# Side-chain preferences of a minibinder against a LysR substrate-binding domain

The binder covers a β-strand of the target, an adjoining hydrophobic helix face, and a loop and helix bearing charged side chains. The target is a LysR substrate-binding domain-containing protein from Actinomycetes. All structures and outcomes are computed, and none has been tested experimentally.

Target sequence: MRLVHLLDDPYRAVLPKGHRLAVKRVLDLADLAGEPWVGSERPGPCLDAVLDGCAAAGFTPAYVVESEDYATAQGFVAAGLGISLIPDLGLANRHSGVVVRRVRGPEPVRSIHAAVRETSLGRPALDGLLAALRNASAG

Starting 70-residue binder: MKYFDKYEYYAFKLSSSSSSSSSDDDDDGFYLFIIITNNPDYKPPVDDLDDDGDVVDFDYAVSMFSSILQ

Predicted starting complex, target first:
Amino acid sequence: MRLVHLLDDPYRAVLPKGHRLAVKRVLDLADLAGEPWVGSERPGPCLDAVLDGCAAAGFTPAYVVESEDYATAQGFVAAGLGISLIPDLGLANRHSGVVVRRVRGPEPVRSIHAAVRETSLGRPALDGLLAALRNASAG
Amino acid sequence: MKYFDKYEYYAFKLSSSSSSSSSDDDDDGFYLFIIITNNPDYKPPVDDLDDDGDVVDFDYAVSMFSSILQ
Repeated sequence: MRLVHLLDDPYRAVLPKGHRLAVKRVLDLADLAGEPWVGSERPGPCLDAVLDGCAAAGFTPAYVVESEDYATAQGFVAAGLGISLIPDLGLANRHSGVVVRRVRGPEPVRSIHAAVRETSLGRPALDGLLAALRNASAG
Repeated sequence: MKYFDKYEYYAFKLSSSSSSSSSDDDDDGFYLFIIITNNPDYKPPVDDLDDDGDVVDFDYAVSMFSSILQ
């Protein structure tokens, strides 16, 4: 198997417009410890990236509502139910009622790779697909 | 203290043909795995991945990649 890195996808803080923390250009993750949280991830490595980051910052999020997709999570944030962490790829269609901020201390990140069998290397169809996936994930 | 490193994956078999066919399709196909991890420094154990994914075409594979991540 050949492992091909596609991207590291950092999580962003998603706040309702007018939130007190929106004055900061970059948030410390611990700034969000006392906020009500809107869940954006199902159980799995994406949620673990968020929870591991929060634990390293000294807290566990207090979820008030959970959602099954990033657009729905933004809708809850825009309605004032809480804040969320959403990966950068999940914000391509940002809701007009939210603001988005970078996070540090730590910055939660999910990593995305492709894996292919060594015997498939050199096939033009595979090369084309990997290029398309990189373009779909590129900023 | 660290939590456990975790990953999940999605398996696809890419067909060389967009039409249905019952003969020798496996000779022209290849497997693609999309792997998501909770840590950019973690290297997932790719030798244990199951290759029983659905047969899909190129455009569907790109569409599913976007759907998995959004």

The binder's third strand pairs with target Ser111, His113 and Ala115, its helix lies against target Leu129 and Leu133, and its second strand reaches target Arg42. Each round mutates the baseline, the best design so far, which changes only when a variant outranks it. Residues belong to the binder unless labelled as the target's.

## Round 1

Mutating tyrosine 3 to isoleucine, aspartate 28 to asparagine, phenylalanine 33 to histidine and aspartate 51 to glutamate is predicted to weaken recognition. His33 preserves strand pairing but loses packing against target Met1 and Ala115. The loop mutations give up a backbone hydrogen bond to target Arg123 and a salt bridge to target Arg117, plausibly loosening this edge.

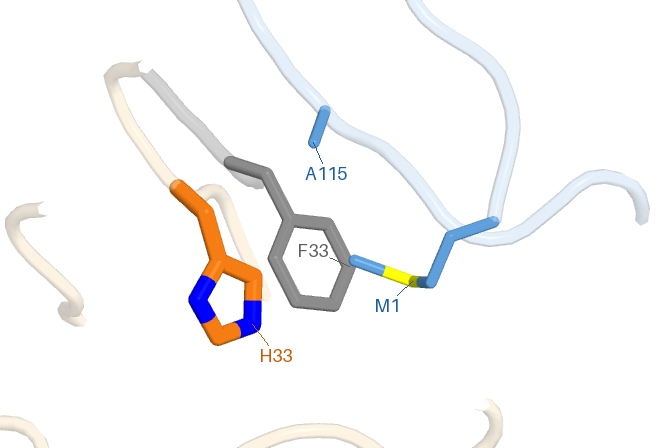
Phenylalanine 33 (gray) to histidine (orange), with target Met1 and Ala115 (blue). Only one of the repeated predictions is pictured each time, with dashes for its possible hydrogen bonds; the description keeps to bonds found in a majority of the models.

## Round 2

The predicted effect of tyrosine 3 to isoleucine, isoleucine 34 to valine, isoleucine 36 to leucine and leucine 49 to lysine is greatly reduced engagement. No reliable pose emerges, so the cause is uncertain. In the baseline, Ile36 rests against target Arg110, and leucine, lacking β-branching, may support the pairing strand less well.

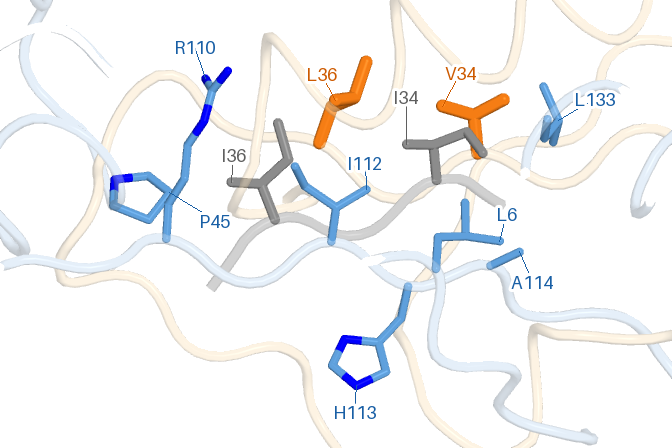
Isoleucine 36 to leucine and isoleucine 34 to valine, overlaid on the earlier pose near target Arg110 and Ile112.

## Round 3

With tyrosine 3 to phenylalanine, tyrosine 7 to phenylalanine, phenylalanine 58 to aspartate and phenylalanine 65 to leucine, the design is expected to bind worse than the baseline. On the helix, Asp58 loses the ring's contacts with target Gly128, Leu129 and Ala132. Leu65 keeps target Leu133 but releases target Leu6, Ile112 and Ala136. Both mutations probably leave hydrophobic surface poorly covered.

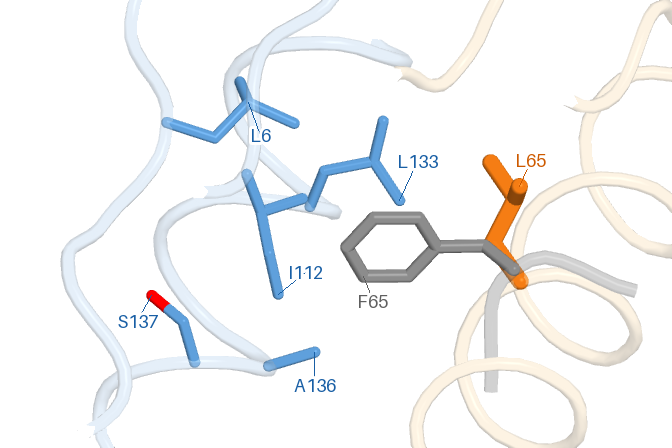
Phenylalanine 65 to leucine, with target Leu6, Ile112, Leu133 and Ala136.

## Round 4

The mutations are phenylalanine 33 to histidine, asparagine 38 to lysine and methionine 64 to glutamate, and predicted binding declines. Lys38 converts a hydrogen bond with target Asp52 into a salt bridge, while His33 stops packing against target Ala115. Position 64 makes no persistent contact either way, and the contacts do not clearly explain the decline.

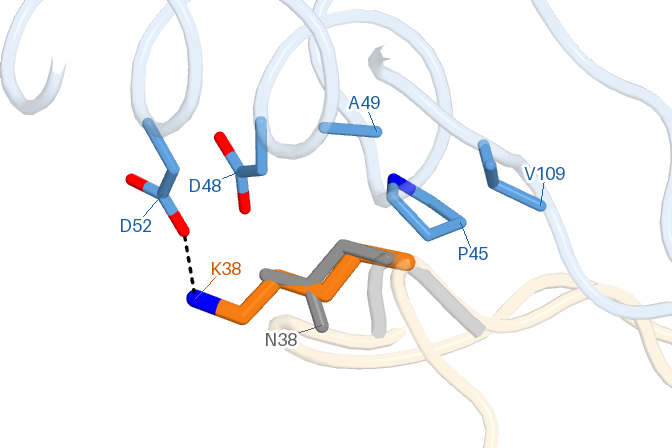
Asparagine 38 to lysine, with target Pro45, Asp48 and Asp52.

## Round 5

The form carrying asparagine 38 to lysine, glycine 53 to valine and phenylalanine 65 to tyrosine is predicted to outperform the baseline, and replaces it. Tyr65 retains the ring's packing and adds a hydrogen bond to target Ser137. Lys38 again pairs with target Asp52, while Val53 stays off the interface. Either new polar interaction could contribute.

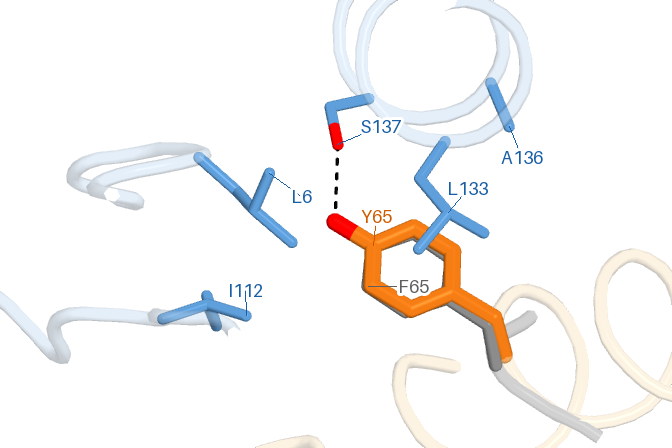
Phenylalanine 65 to tyrosine, with target Ile112, Leu133 and Ser137.

## Round 6

Changing tyrosine 3 to tryptophan, tyrosine 10 to phenylalanine, isoleucine 34 to tyrosine and phenylalanine 58 to isoleucine leaves the modelled hold far looser. The binder cannot be placed reliably. Phe10 lacks the hydroxyl for bonding to target Arg42, and Tyr34 may crowd the space beside target Ile112 and Leu133.

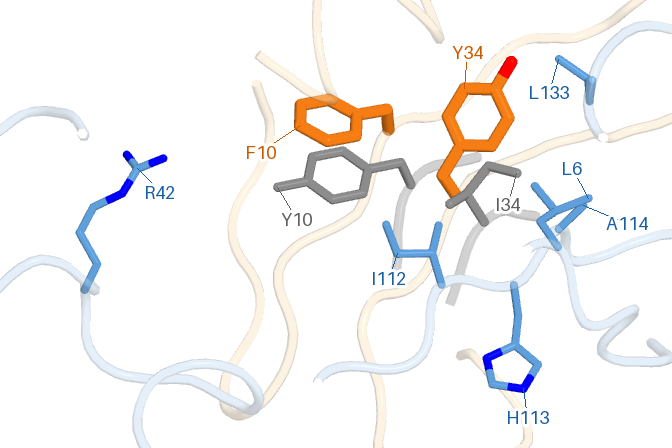
Isoleucine 34 to tyrosine and tyrosine 10 to phenylalanine, with target Arg42, Ile112 and Leu133.

## Round 7

When isoleucine 35 to glutamate, leucine 49 to tryptophan and glutamine 70 to isoleucine are introduced, predicted recognition deteriorates sharply. The pose is uncertain. Baseline Ile35 pairs its backbone with target His113, and glutamate, a poorer strand former, could weaken that pairing while bringing charge near target Leu3 and Ala115.

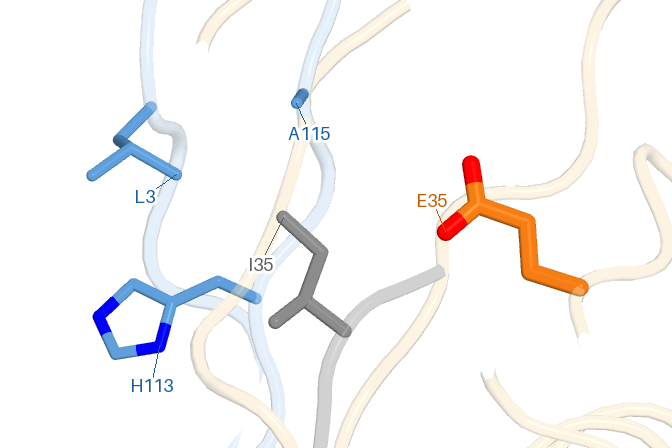
Isoleucine 35 to glutamate, overlaid on the earlier pose near target Leu3, His113 and Ala115.

## Round 8

The computed effect of lysine 6 to glycine, phenylalanine 33 to histidine, aspartate 41 to asparagine and serine 66 to lysine is improved engagement, and all four enter the baseline. The longer Lys66 lies against target Ala136, which serine only grazes. His33 keeps its backbone bond but loses packing, Gly6 makes marginal contact, and Asn41 makes no steady contact. These changes explain the gain only partly.

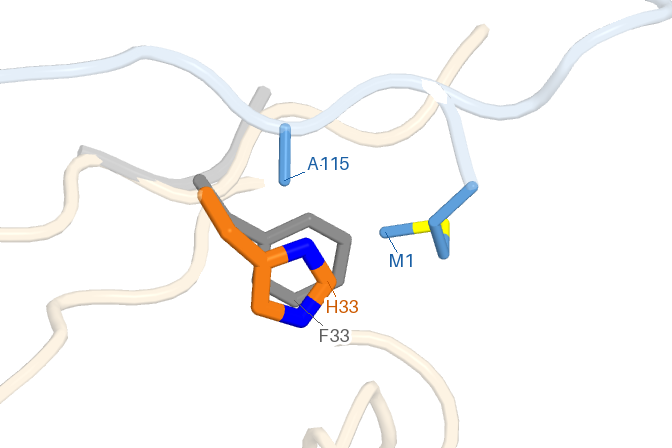
Phenylalanine 33 to histidine, with target Met1 and Ala115.

## Round 9

Relative to the baseline, a design with aspartate 28 to glycine, glycine 29 to proline, leucine 49 to tyrosine and phenylalanine 58 to aspartate is expected to bind far worse. Pro29 loses glycine's backbone hydrogen bond to target Arg123 and may distort the start of the third strand. Asp58 retains only target Leu129, again setting a carboxylate against nonpolar surface.

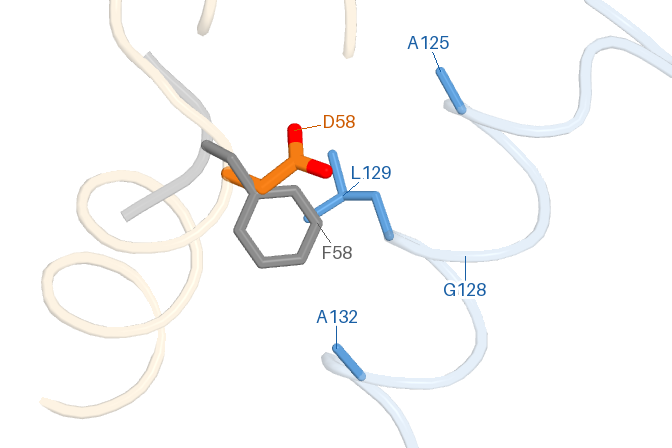
Phenylalanine 58 to aspartate, with target Gly128, Leu129 and Ala132.

## Round 10

The binder receives glutamate 8 to methionine, lysine 38 to asparagine and tyrosine 65 to phenylalanine, and predicted binding is impaired. Met8 leaves target Pro45, and the reversions remove the bonds to target Asp52 and Ser137. New hydrogen bonds from Asn38 to target Val109 and Ser111 apparently do not compensate.

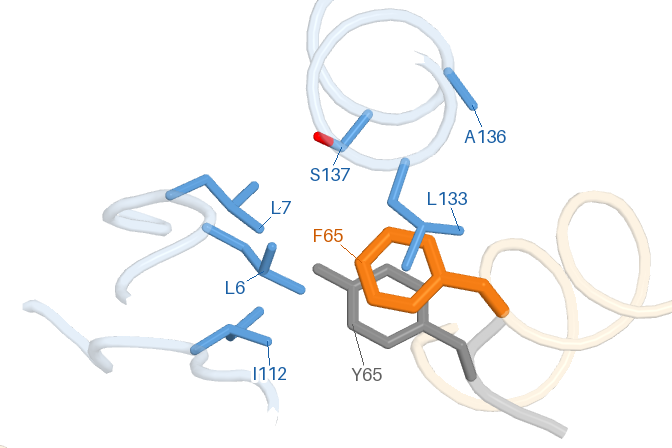
Tyrosine 65 to phenylalanine, with target Leu133, Ala136 and Ser137.

## Round 11

The variant with aspartate 27 to glutamate, histidine 33 to methionine, aspartate 51 to tryptophan and tyrosine 65 to tryptophan performs far worse in the prediction. It yields no dependable pose. Trp51 cannot reproduce the salt bridge to target Arg117, and Trp65 may be too bulky for the site between target Ile112 and Leu133.

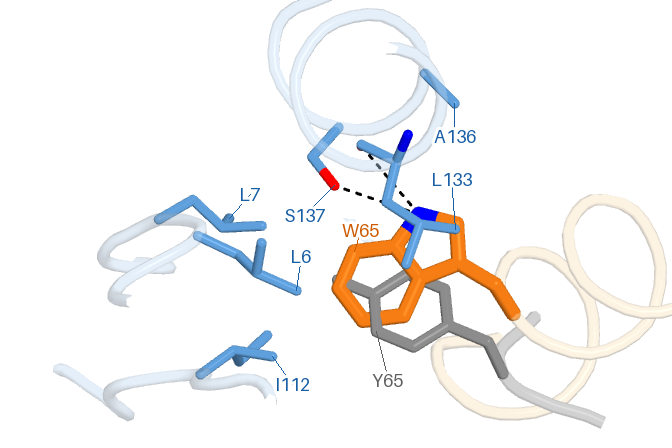
Tyrosine 65 to tryptophan, with target Leu6, Ile112 and Leu133.

## Round 12

Mutating glycine 6 to lysine, valine 46 to leucine and alanine 61 to arginine greatly loosens the predicted hold. The binder's placement is unresolved. In the baseline, Ala61 on the helix just brushes target Leu129, so a long, charged side chain may not fit there.

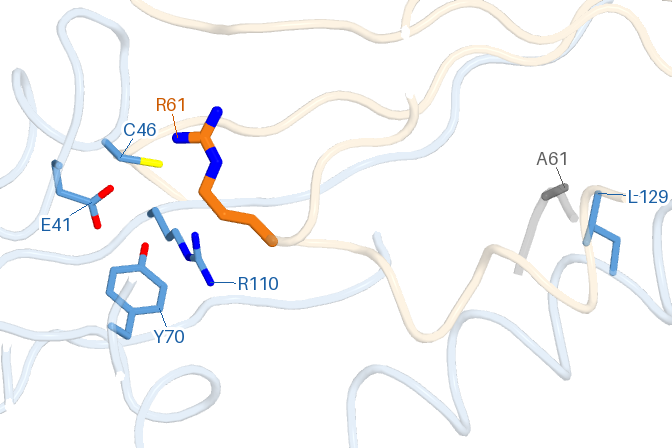
Alanine 61 to arginine, overlaid on the earlier pose with target Tyr70, Arg110 and Leu129.

## Round 13

With tyrosine 3 to isoleucine, valine 46 to leucine and phenylalanine 58 to histidine, recognition is predicted to improve, making this the baseline. Ile3 skims the target's Arg42 loop, Leu46 keeps target Met1 and Leu3, and His58 keeps only target Leu129. Unmutated Leu32 gains packing against target Ala114, Val116 and Leu133, suggesting that the benefit comes from a better-seated third strand.

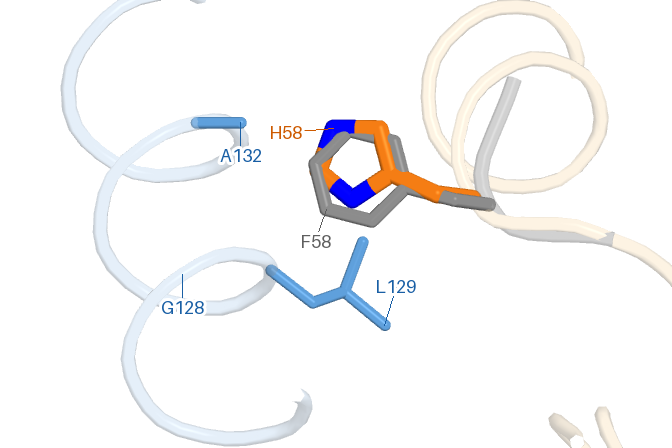
Phenylalanine 58 to histidine, with target Gly128, Leu129 and Ala132.

## Round 14

The modelled effect of glutamate 8 to phenylalanine, threonine 37 to histidine and leucine 46 to tryptophan is much weaker engagement. His37 adds contacts with target Pro45 and Arg110, and Trp46 with target Ala115. However, target Arg42 loses both its salt bridge to Glu8 and its hydrogen bond to Tyr10, and Leu32 sheds packing. These losses seem to outweigh the additions.

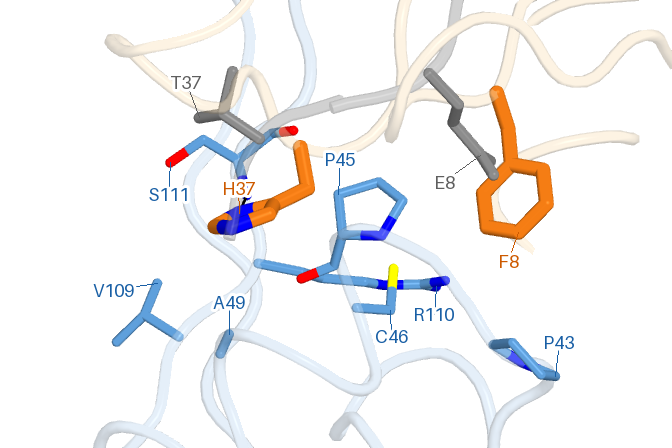
Threonine 37 to histidine and glutamate 8 to phenylalanine, with target Pro45, Arg110 and Ser111.

## Round 15

A design combining glutamate 8 to isoleucine, isoleucine 36 to leucine, proline 40 to leucine and leucine 69 to tryptophan is expected to bind far worse than the baseline. Without a trustworthy pose, explanations are tentative. Ile8 cannot form a salt bridge with target Arg42, and Trp69 may overfill leucine's site against target Leu89 and Ile112.

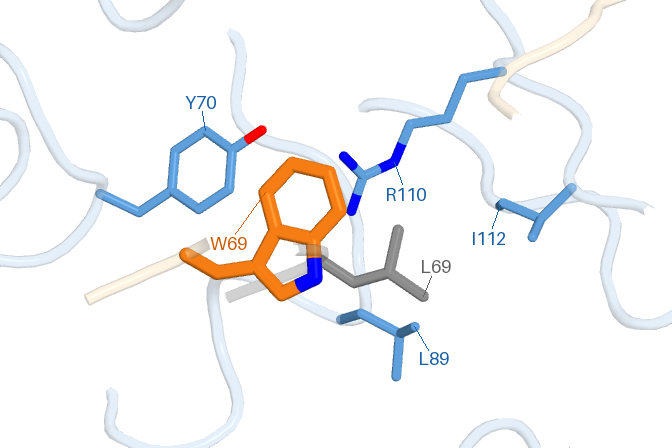
Leucine 69 to tryptophan, overlaid on the earlier pose near target Leu89, Arg110 and Ile112.

## Round 16

The mutations are glycine 6 to alanine, glutamate 8 to aspartate and leucine 69 to lysine, and predicted binding falls steeply. Asp8 keeps the charge but appears too short to reach target Arg42, and Tyr10 loses its bond there too. Lys69 shifts from target Ile112 and Arg110 toward target Ala136 and Ser137, perhaps to avoid burying its charge.

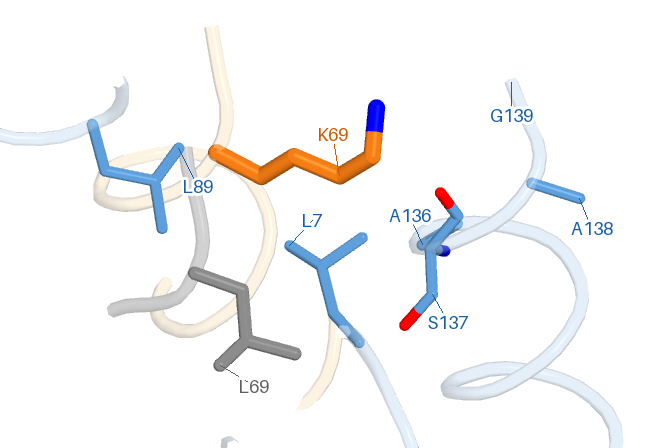
Leucine 69 to lysine, with the old binder overlaid on the new pose near target Leu89, Ala136 and Ser137.

## Round 17

The form with glycine 6 to lysine, isoleucine 35 to leucine and histidine 58 to aspartate is predicted to perform far below the baseline. Leu35 reproduces isoleucine's contacts, whereas Asp58 scarcely reaches target Leu129, and Tyr10 releases target Arg42. The result again suggests that aspartate suits this hydrophobic helix face poorly.

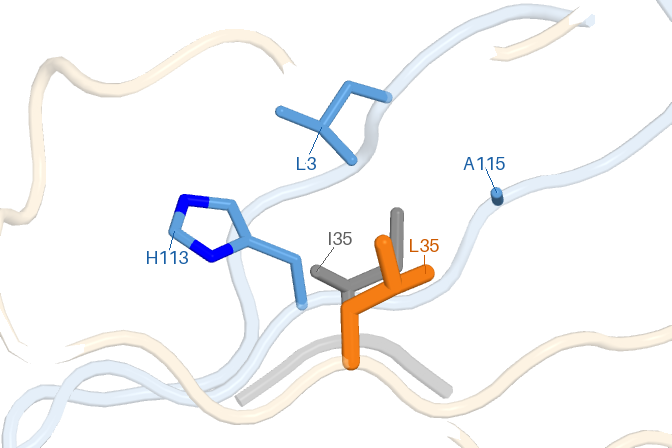
Isoleucine 35 to leucine, with target Leu3, His113 and Ala115.

## Round 18

Changing glycine 6 to aspartate, glutamate 8 to lysine, proline 40 to methionine and proline 44 to alanine leaves the computed hold much looser. Lys8 loses the salt bridge and probably repels target Arg42. Met40 trades packing against target Val109 for a backbone bond to target His113, and Ala44 loses target Leu3. Removing both prolines may also slacken their loop.

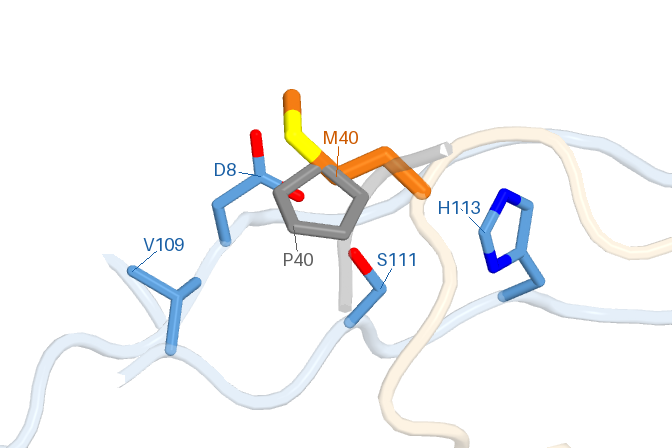
Proline 40 to methionine, with target Asp8, Val109 and His113.

## Final design and target preferences

The best design is that of round 13, which also carries the mutations of rounds 5 and 8. It ranks far above the start, with a confidently predicted interface.

Final sequence: MKIFDGYEYYAFKLSSSSSSSSSDDDDDGFYLHIIITKNPNYKPPLDDLDDDVDVVDHDYAVSMYKSILQ

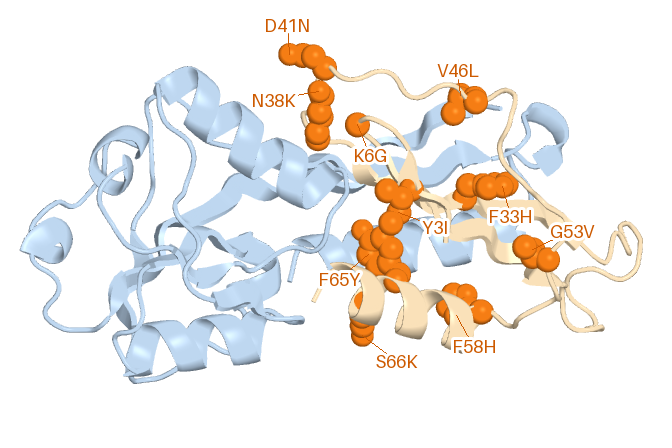
The final complex, with the target pale blue, the binder pale orange and side chains that differ from the start as orange spheres.

Because mutations always occur in groups, preferences at single positions are inferred. The predictions favor a strand whose backbone pairs with target Ala115, His113 and Ser111 through positions 33, 35 and 37, with β-branched residues at 34 to 37. Beside it, they favor hydrophobic Leu14, Phe30 and Leu32 covering target Leu129. On the binder's helix, the preferred residues are histidine or phenylalanine at 58, tyrosine at 65 for packing and a bond to target Ser137, and leucine at 69.

Around this core, the predictions favor complementary polar groups: Glu8 and Tyr10 for target Arg42, Lys38 for target Asp52, and Asp51 for target Arg117. They disfavor shortening, neutralizing or reversing the charged side chain at 8, placing charge at 35, 58, 61 or 69, and introducing proline at 29 or tryptophan at 65 or 69.